# Shaping a nanobody against a helix and strand of Cas2

The surface this nanobody covers consists of a helix, a short loop and the beta strand that follows them, with charged and polar side chains bordering a hydrophobic strip. It belongs to the target, the bacterial CRISPR-associated endoribonuclease Cas2. All structures and binding outcomes here come from computed models of the two proteins together, not from measurements.

Target sequence: MYVIVAYDVGVERVARVLKICRKYLTWVQNSLLEGELTPAQLRRLQQELERAIDLESDTVQFYILPQASVAKRFTLGIVKNEPSQLI

Starting nanobody sequence: EVQLVESGGGLVRAGGSLRLSCAASLRSPDDIIAGYGWFRQDPGKEREFVAAITAAVGRTSYPDSVKGRFTISKDNARNAVYLQMNNLKPEDTAVYYCAVSRSYSRAAEFYDYWGQGTQVTVSS

Folding the sequences together gives this model.
């Protein structure tokens, strides 16, 4: 499955949340990561994030796609990071 | 897509207890549950957050208005969530909604699927 994660977390937690996400996903830009995950990897990502976030004030969104090619992208300006393969 | 079926609502005297149940039916393996929530709504008012539980580790969250009286729990094997309501007060009277989110958030706008609601009425 192809997973896109977007988060809005407190500044005191942002470094930890980013570090967790980068274990599974490719950083695209501030607070946005994406990549191909197995169901087991996604479950593990959820476990780590649930332990790290503040449920009162943080938001983490998951967008699940059957494959990367379903996500159509259009970029304006400078491309900072590209996933290793765009499908 | 997730379908939700609530049960357990009814009429109870102040000080009494009710247990709400909500069963979630997943239609696809790509349907993910990040969290379950209970919300309630009086006529003419916005939906009020009542409780949430995270799907993986089961962390819970409550507003001060129900903390210590209400308990959310889940059964991952049945894709079910429960709300135990103790020491009920007349101001708890509302339609209670079960909801599922693909996000971690307390805000209703981040809950993707909603049940039809079950009426809870607390008489004095």

Residues are numbered sequentially along each chain, without an antibody numbering scheme. In the 124-residue binder, CDR1 rests I32 against target L42 and I64. CDR2 gathers around target E50 on the helix, while CDR3 forms backbone hydrogen bonds with the target strand at V60 and F62.

Each variant is made from the best design so far, called the parent sequence, and replaces it only if predicted binding improves.

## The strand and the helix beside it

With D30F/R102Q/F110Y on the binder, predicted binding goes up relative to the starting sequence. Binder D30 only grazes target I64 and P66, whereas F30 lies against M1, I64, L65 and P66. In CDR3, Q102 keeps the backbone hydrogen bond to target F62, and Y110 keeps the packing against target T59 and Q61.

Trading a carboxylate for an aromatic ring beside a nonpolar patch is a plausible source of the gain, although no mutation here is tested alone. All three are carried into the parent sequence.

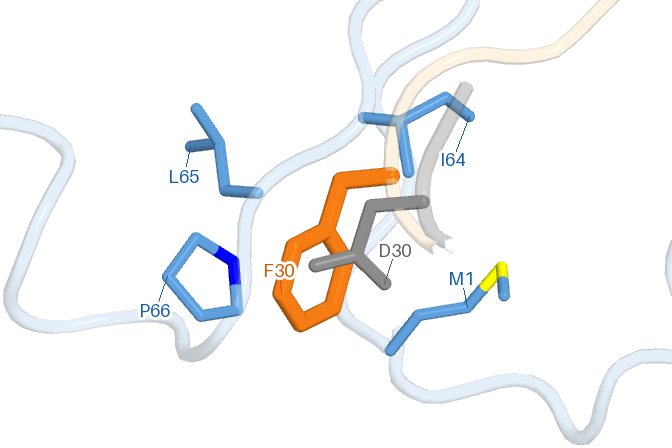
D30F is shown with target M1, I64, L65 and P66, with the old side chain in gray, the new one in orange and target residues in blue. Here and below, any dashes link polar atoms that lie close in one sampled model; some don't hold up in repeat predictions, and the text doesn't count them.

After A55Y/V57W/R59F, modeled binding of the target deteriorates. Binder Y55, like the alanine before it, hardly reaches target E50. W57 exchanges valine's packing against target Q47 for a hydrogen bond to its backbone. F59 leans on target E50 and R51, giving up arginine's contact with L55 and its hydrogen bonds to the E50 and I53 backbone.

Binder A56 also loses target Q46, and binder Q102 loses its bond to the strand. The added aromatic bulk may fit the helix poorly, but the individual effects cannot be separated.

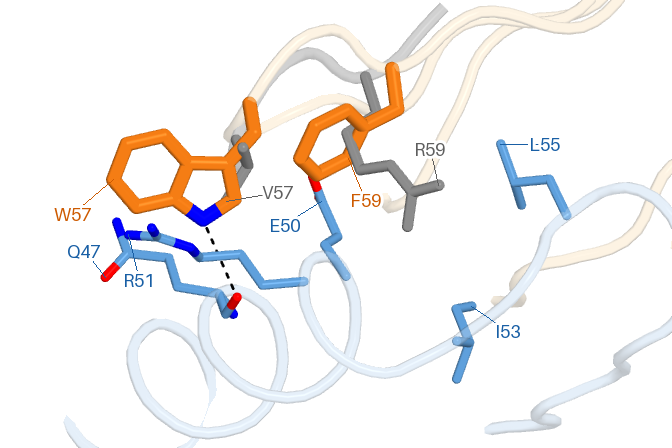
V57W and R59F are shown with target Q47, E50, R51, I53 and L55.

In the models, Y104F/S105K/Y110P appears to impair binding severely. Binder F104 retains the packing against target E50, I53, V60 and F62, but lacks the hydroxyl that hydrogen bonds to E50. Binder K105 stays peripheral, and P110 no longer rests on target T59 and Q61.

The losses spread to the contact of binder I32 with target L42, the backbone bond of binder Q102, and the salt bridge from binder R106 to target E56. Proline restricts the backbone and could reshape CDR3, compounding the missing hydroxyl.

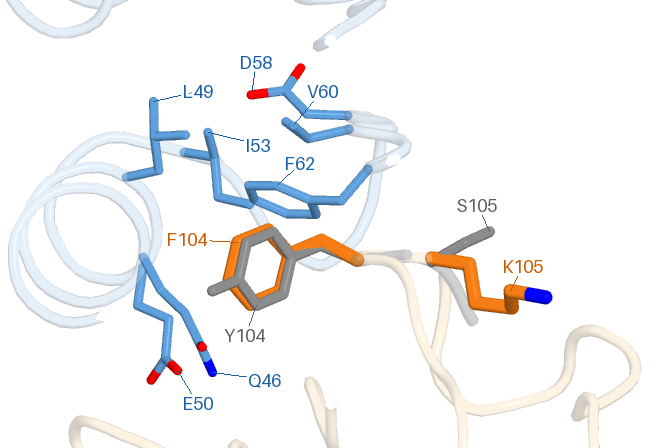
Y104F and S105K appear among target Q46, L49, E50, I53, D58, V60 and F62.

In the A55D variant, the bond with the target is predicted to be stronger than in the parent sequence. Binder A55 merely brushes target E50, while D55 forms a salt bridge with target R43. The neighboring binder residue A56 now packs against that arginine too.

The likely explanation is that a nearly idle position now complements a positive charge on the helix. D55 joins the parent sequence.

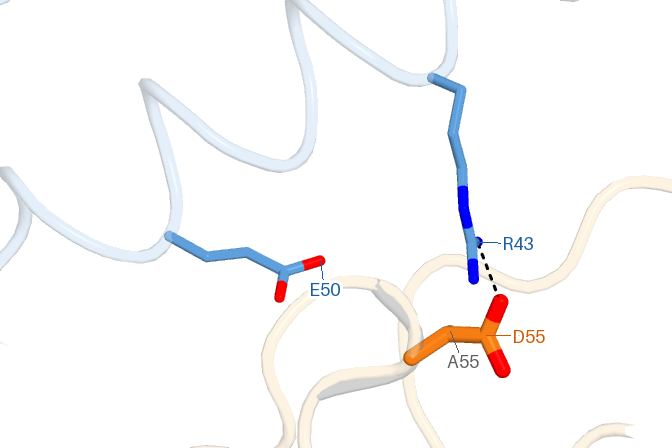
A55D is shown with target R43 and E50.

## The hydrophobic strip and the connecting loop

Y104L on the binder brings computed binding down from that of the parent sequence. Leucine still touches target E50, I53, V60 and F62 and keeps the backbone bond to V60, but it cannot hydrogen bond to the E50 side chain. Binder I33 also loses a backbone hydrogen bond to target Q46.

Binder S105 gains packing and a hydrogen bond with target T59, evidently too little to compensate. Hydrophobicity alone seems insufficient at position 104, where tyrosine supplies both a ring and a polar tip.

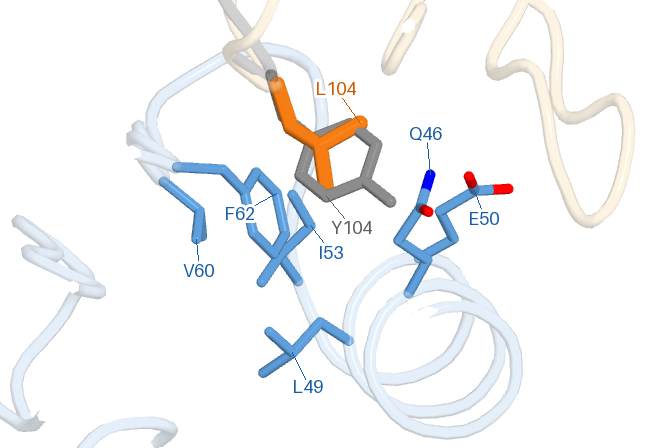
Y104L is drawn with target Q46, L49, E50, I53, V60 and F62.

Predicted binding after G58S/S61W/R106H remains comparable. Binder position 58 stays at the margin of target E50, and W61 extends serine's contact with target L55 to include E56. H106 replaces arginine's salt bridge to target E56 with a hydrogen bond to that residue's backbone.

These changes may offset one another, or each may matter little. The parent sequence is retained.

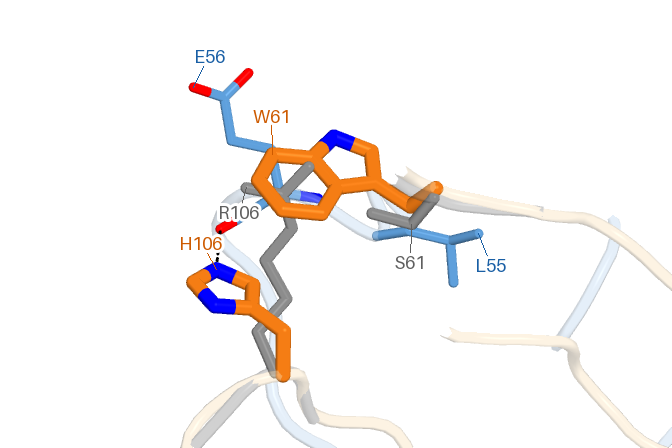
R106H and S61W are shown beside target L55 and E56.

S105T appears to impair binding in the modeled complex. Binder S105 has only glancing contact with target D58 and T59, and threonine just skims T59. Binder Y104 even gains a hydrogen bond to the backbone of target Q46.

The contacts do not explain this result. Threonine's branched side chain might favor a different loop shape, but that is conjecture.

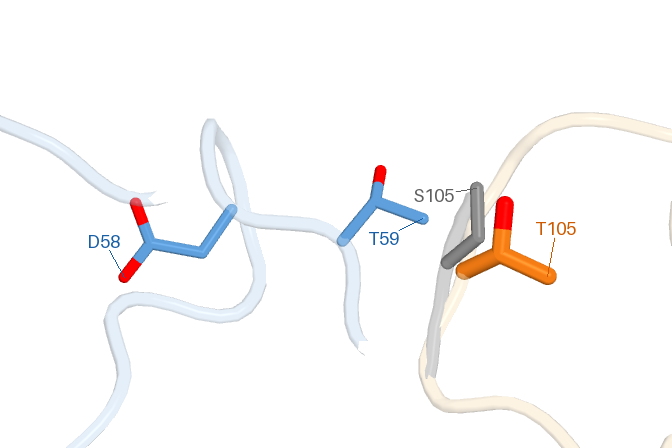
S105T is shown near target D58 and T59.

The A34I variant is expected to hold the target more strongly than the parent sequence does. Binder A34 scarcely reaches target Q46, E50 and F62, whereas isoleucine packs against Q46 on the helix and F62 on the strand. Binder Y104 gains a hydrogen bond to the target Q46 backbone, while binder I33 loses its own bond to Q46.

Isoleucine probably fills space between helix and strand that alanine leaves empty. I34 is carried forward.

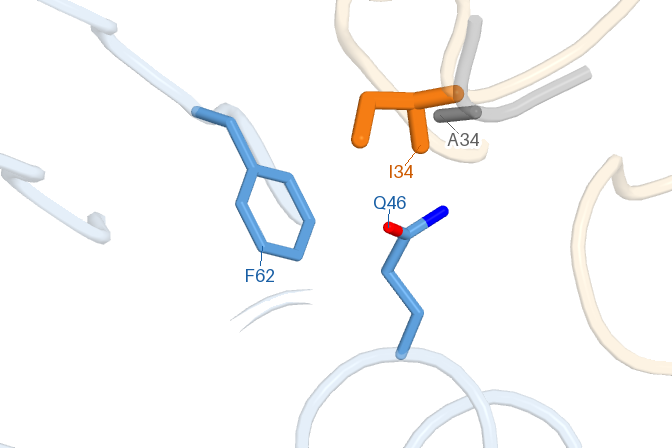
A34I is drawn with target Q46 and F62.

## The helix face and its flanks

With I32L/D55E/Y110G on the binder, predicted binding falls far below that of the parent sequence. Binder L32 keeps target L42 and I64 and adds F62, but E55 makes no salt bridge to target R43, and G110 loses target T59. Binder I33 regains its bond to target Q46, yet binder A56, V57 and S61 lose their packing against target R43, Q47 and L55, respectively.

No single mutation can be blamed. Still, glutamate here shows that preserving a charge need not preserve a salt bridge, which also depends on reach and direction.

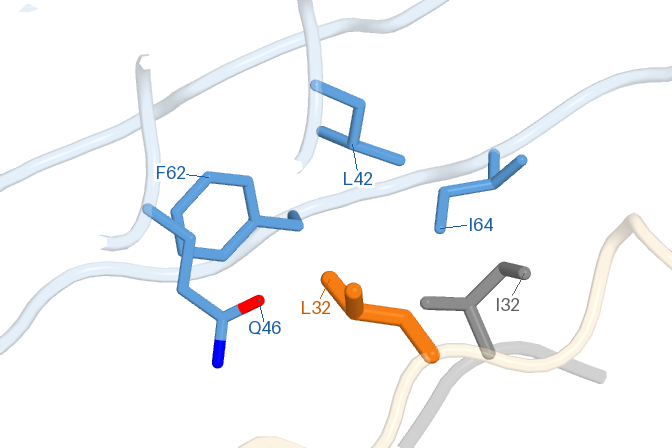
I32L is shown with target L42, Q46, F62 and I64.

Computed binding deteriorates sharply after A56S/Y104R/R106D. In the parent sequence, binder A56 sits against the helix, Y104 spans helix and strand, and R106 touches target E56. The variant has no reliably modeled position on the target, so its contacts are unknown.

Plausible liabilities include an arginine charge entering the hydrophobic strip and an aspartate facing the acidic target E56.

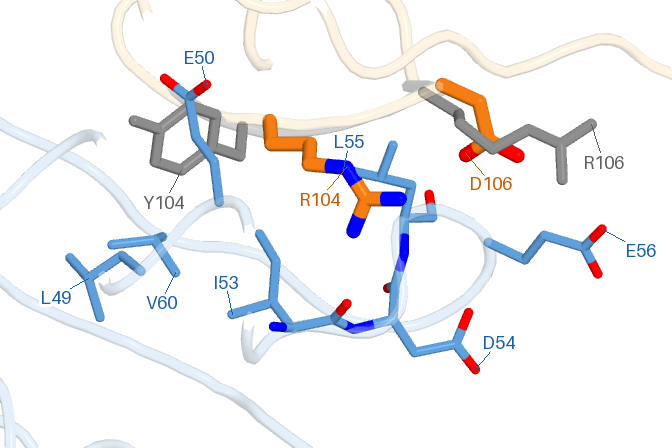
Y104R and R106D are laid onto the parent sequence's pose, with target L49, E50, I53, D54, L55, E56 and V60.

G58E appears to have no real effect on predicted binding. Glycine and glutamate alike make only marginal contact with target E50. Together with the earlier variant containing S58, this suggests that binder position 58 lies too far out for its side chain to matter much. The parent sequence keeps glycine.

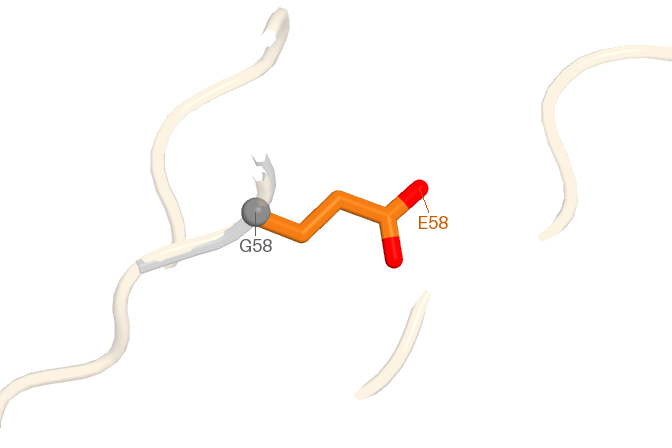
G58E is shown with no target residue close enough to be drawn.

In the I34W variant, the modeled bond with the target is much weaker than in the parent sequence. Tryptophan keeps target Q46 and F62 and also reaches L42 and I64. Around it, however, binder I32 loses target L42, binder A56 loses target R43, and binder Y104 loses its bond to the target Q46 backbone.

The large ring probably crowds its neighbors. Since isoleucine outperforms both alanine and tryptophan, this space seems to suit an intermediate size, and touching more of the target is no guarantee of a better fit.

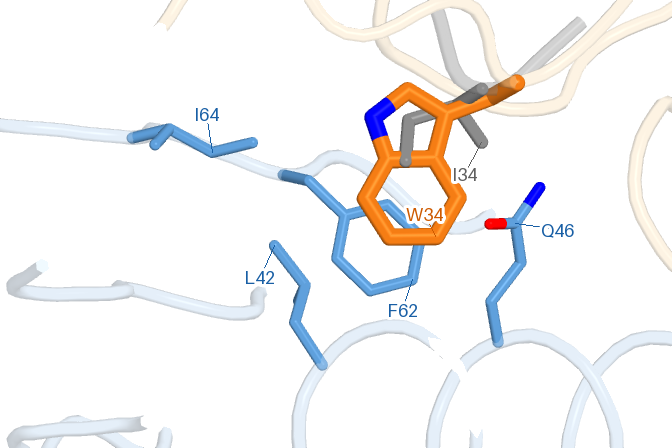
I34W is drawn with target L42, Q46, F62 and I64.

## CDR3 along the strand

D55H/S103R/Y104D on the binder sends predicted binding steeply down. The mutations replace the salt bridge partner of target R43, the small serine against target Q61, and the tyrosine that links target E50 to the strand.

The models cannot place this variant with confidence, so any explanation rests on the old contacts. Binder D104 would bring a negative charge next to target E50 and its nonpolar neighbors, a likely penalty, though the other mutations may contribute.

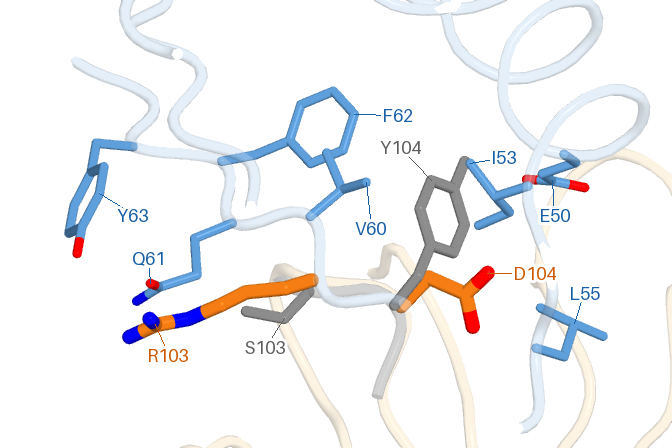
Y104D and S103R are laid onto the parent sequence's pose, with target E50, I53, L55, V60, Q61, F62 and Y63.

After Y110S, binding of the target is predicted to deteriorate. Binder Y110 rests against target T59, while serine finds no lasting contact. Binder S61 also loses its packing against target L55.

This mutation isolates a position changed earlier only in combinations. Serine, glycine and proline all lose contact with the strand, while phenylalanine and tyrosine maintain it, suggesting that an aromatic side chain provides the necessary reach.

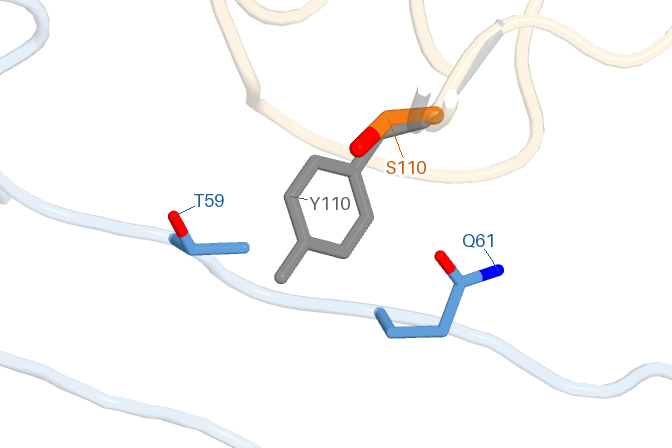
Y110S is shown with target T59 and Q61.

## Where CDR1 and CDR2 meet the helix

I34N/T54K/V57Q appears to impair computed binding greatly. In the parent sequence, binder I34 packs between target Q46 and F62, binder T54 hydrogen bonds to target E50, and binder V57 lies along target Q47, E50 and R51. No dependable arrangement of the variant complex emerges.

Lysine might look attractive beside a glutamate, but it is far longer than the threonine it replaces. That mismatch and the loss of nonpolar packing are both possible causes.

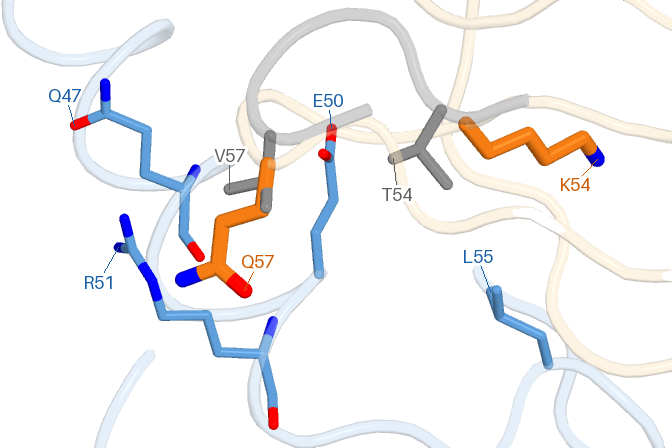
V57Q and T54K are laid onto the parent sequence's pose, with target Q47, E50, R51 and L55.

The A56D variant has a far weaker predicted bond with the target than the parent sequence. Binder A56 nestles against target R43, Q46 and Q47 while its backbone hydrogen bonds to E50. With aspartate, the placement of the binder becomes uncertain.

A carboxylate here would probably be partly buried and repelled by target E50, despite the nearby R43. The same side chain that helps at binder position 55 is thus disfavored one residue along.

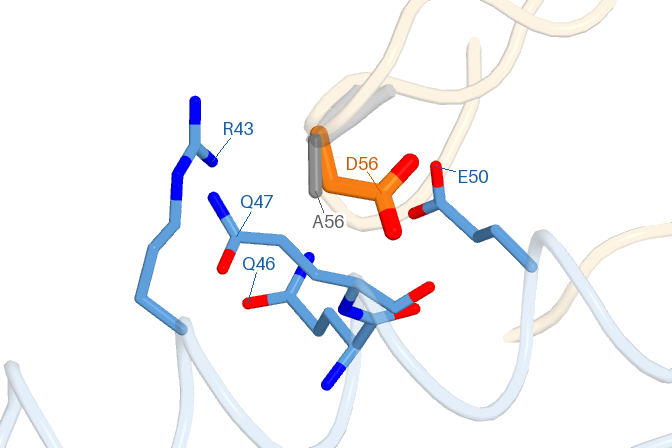
A56D is laid onto the parent sequence's pose, with target R43, Q46, Q47 and E50.

With I32E on the binder, expected binding drops far below that of the parent sequence. Isoleucine packs against target L42 and I64, and the glutamate variant yields no trustworthy model of the complex.

Those nonpolar target side chains cannot replace the water a carboxylate sheds on burial, which probably explains the loss.

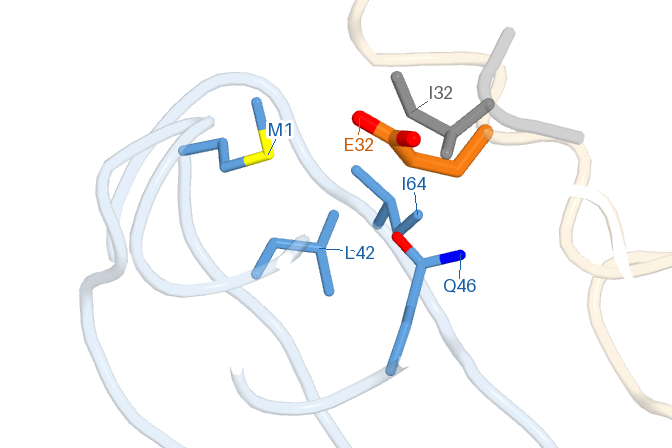
I32E is laid onto the parent sequence's pose, with target M1, L42, Q46 and I64.

Modeled binding after I34M/Y104V/R106N deteriorates severely. Binder M34 keeps isoleucine's partners and adds target L42 and a backbone hydrogen bond to Q46. V104 retains the backbone bond to target V60, but loses the packing against V60 and F62 and the hydrogen bonds to Q46 and E50. N106 shifts from target E56 to L55, which binder S61 releases, and binder S105 engages target T59.

The loss of tyrosine is a reasonable suspect given Y104L, though this combination cannot establish its share.

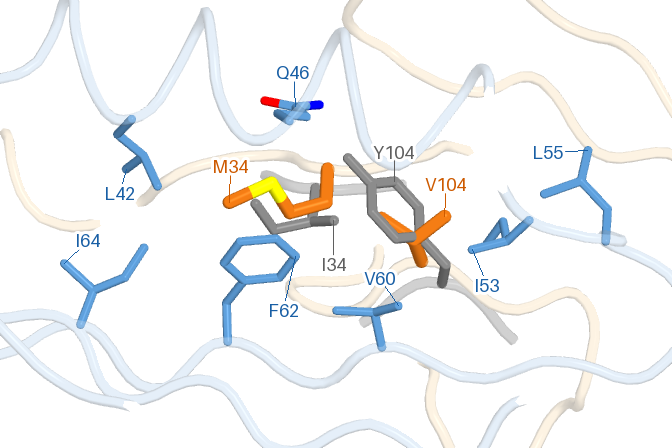
Y104V and I34M are drawn with target L42, Q46, I53, L55, V60, F62 and I64.

A56V appears to leave predicted binding essentially unchanged. Like alanine, valine packs against target R43, Q46 and Q47 and keeps the backbone hydrogen bond to E50.

Binder position 56 therefore seems to have a little spare room, which points to charge more than size as the difficulty with aspartate. With no clear gain, the parent sequence keeps alanine.

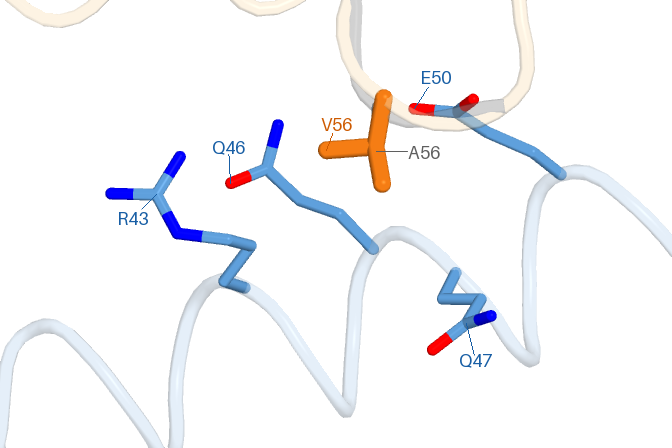
A56V is shown with target R43, Q46, Q47 and E50.

## The interface as a whole

The best design carries D30F/A34I/A55D/R102Q/F110Y. It is predicted to bind far better than the starting nanobody, and its interface is modeled with confidence.

Final sequence: EVQLVESGGGLVRAGGSLRLSCAASLRSPFDIIIGYGWFRQDPGKEREFVAAITDAVGRTSYPDSVKGRFTISKDNARNAVYLQMNNLKPEDTAVYYCAVSQSYSRAAEYYDYWGQGTQVTVSS

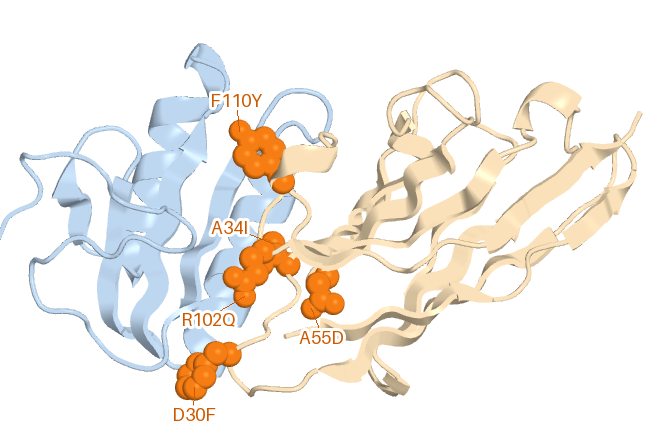
The final complex is shown with the target in pale blue, the binder in pale orange and the side chains that differ from the start as orange spheres.

The predictions favor a binder whose CDR1 covers the target's nonpolar surface with well-sized hydrophobic side chains. Binder I32 meets target L42 and I64, and binder I34 fits between target Q46 and F62. Binder F30 covers target M1, L65 and P66, although its benefit is seen only in combination.

On the helix, they favor aspartate at binder position 55 to pair with target R43, and alanine or valine at 56. Target E50 is the polar hub, hydrogen bonded by binder T54 and Y104 and the backbone of A56 and V57, with binder R59 holding its backbone. In CDR3, the models prefer tyrosine at 104 to bridge helix and strand, backbone pairing with target V60 and F62, serine over threonine at 105, and an aromatic residue at 110 against target T59.

Binder position 58 tolerates the substitutions tried, and 61 and 106 may allow some freedom. The predictions argue against acidic residues at binder positions 32 and 56, tryptophan at 34, a small side chain at 110, and giving up the tyrosine at 104.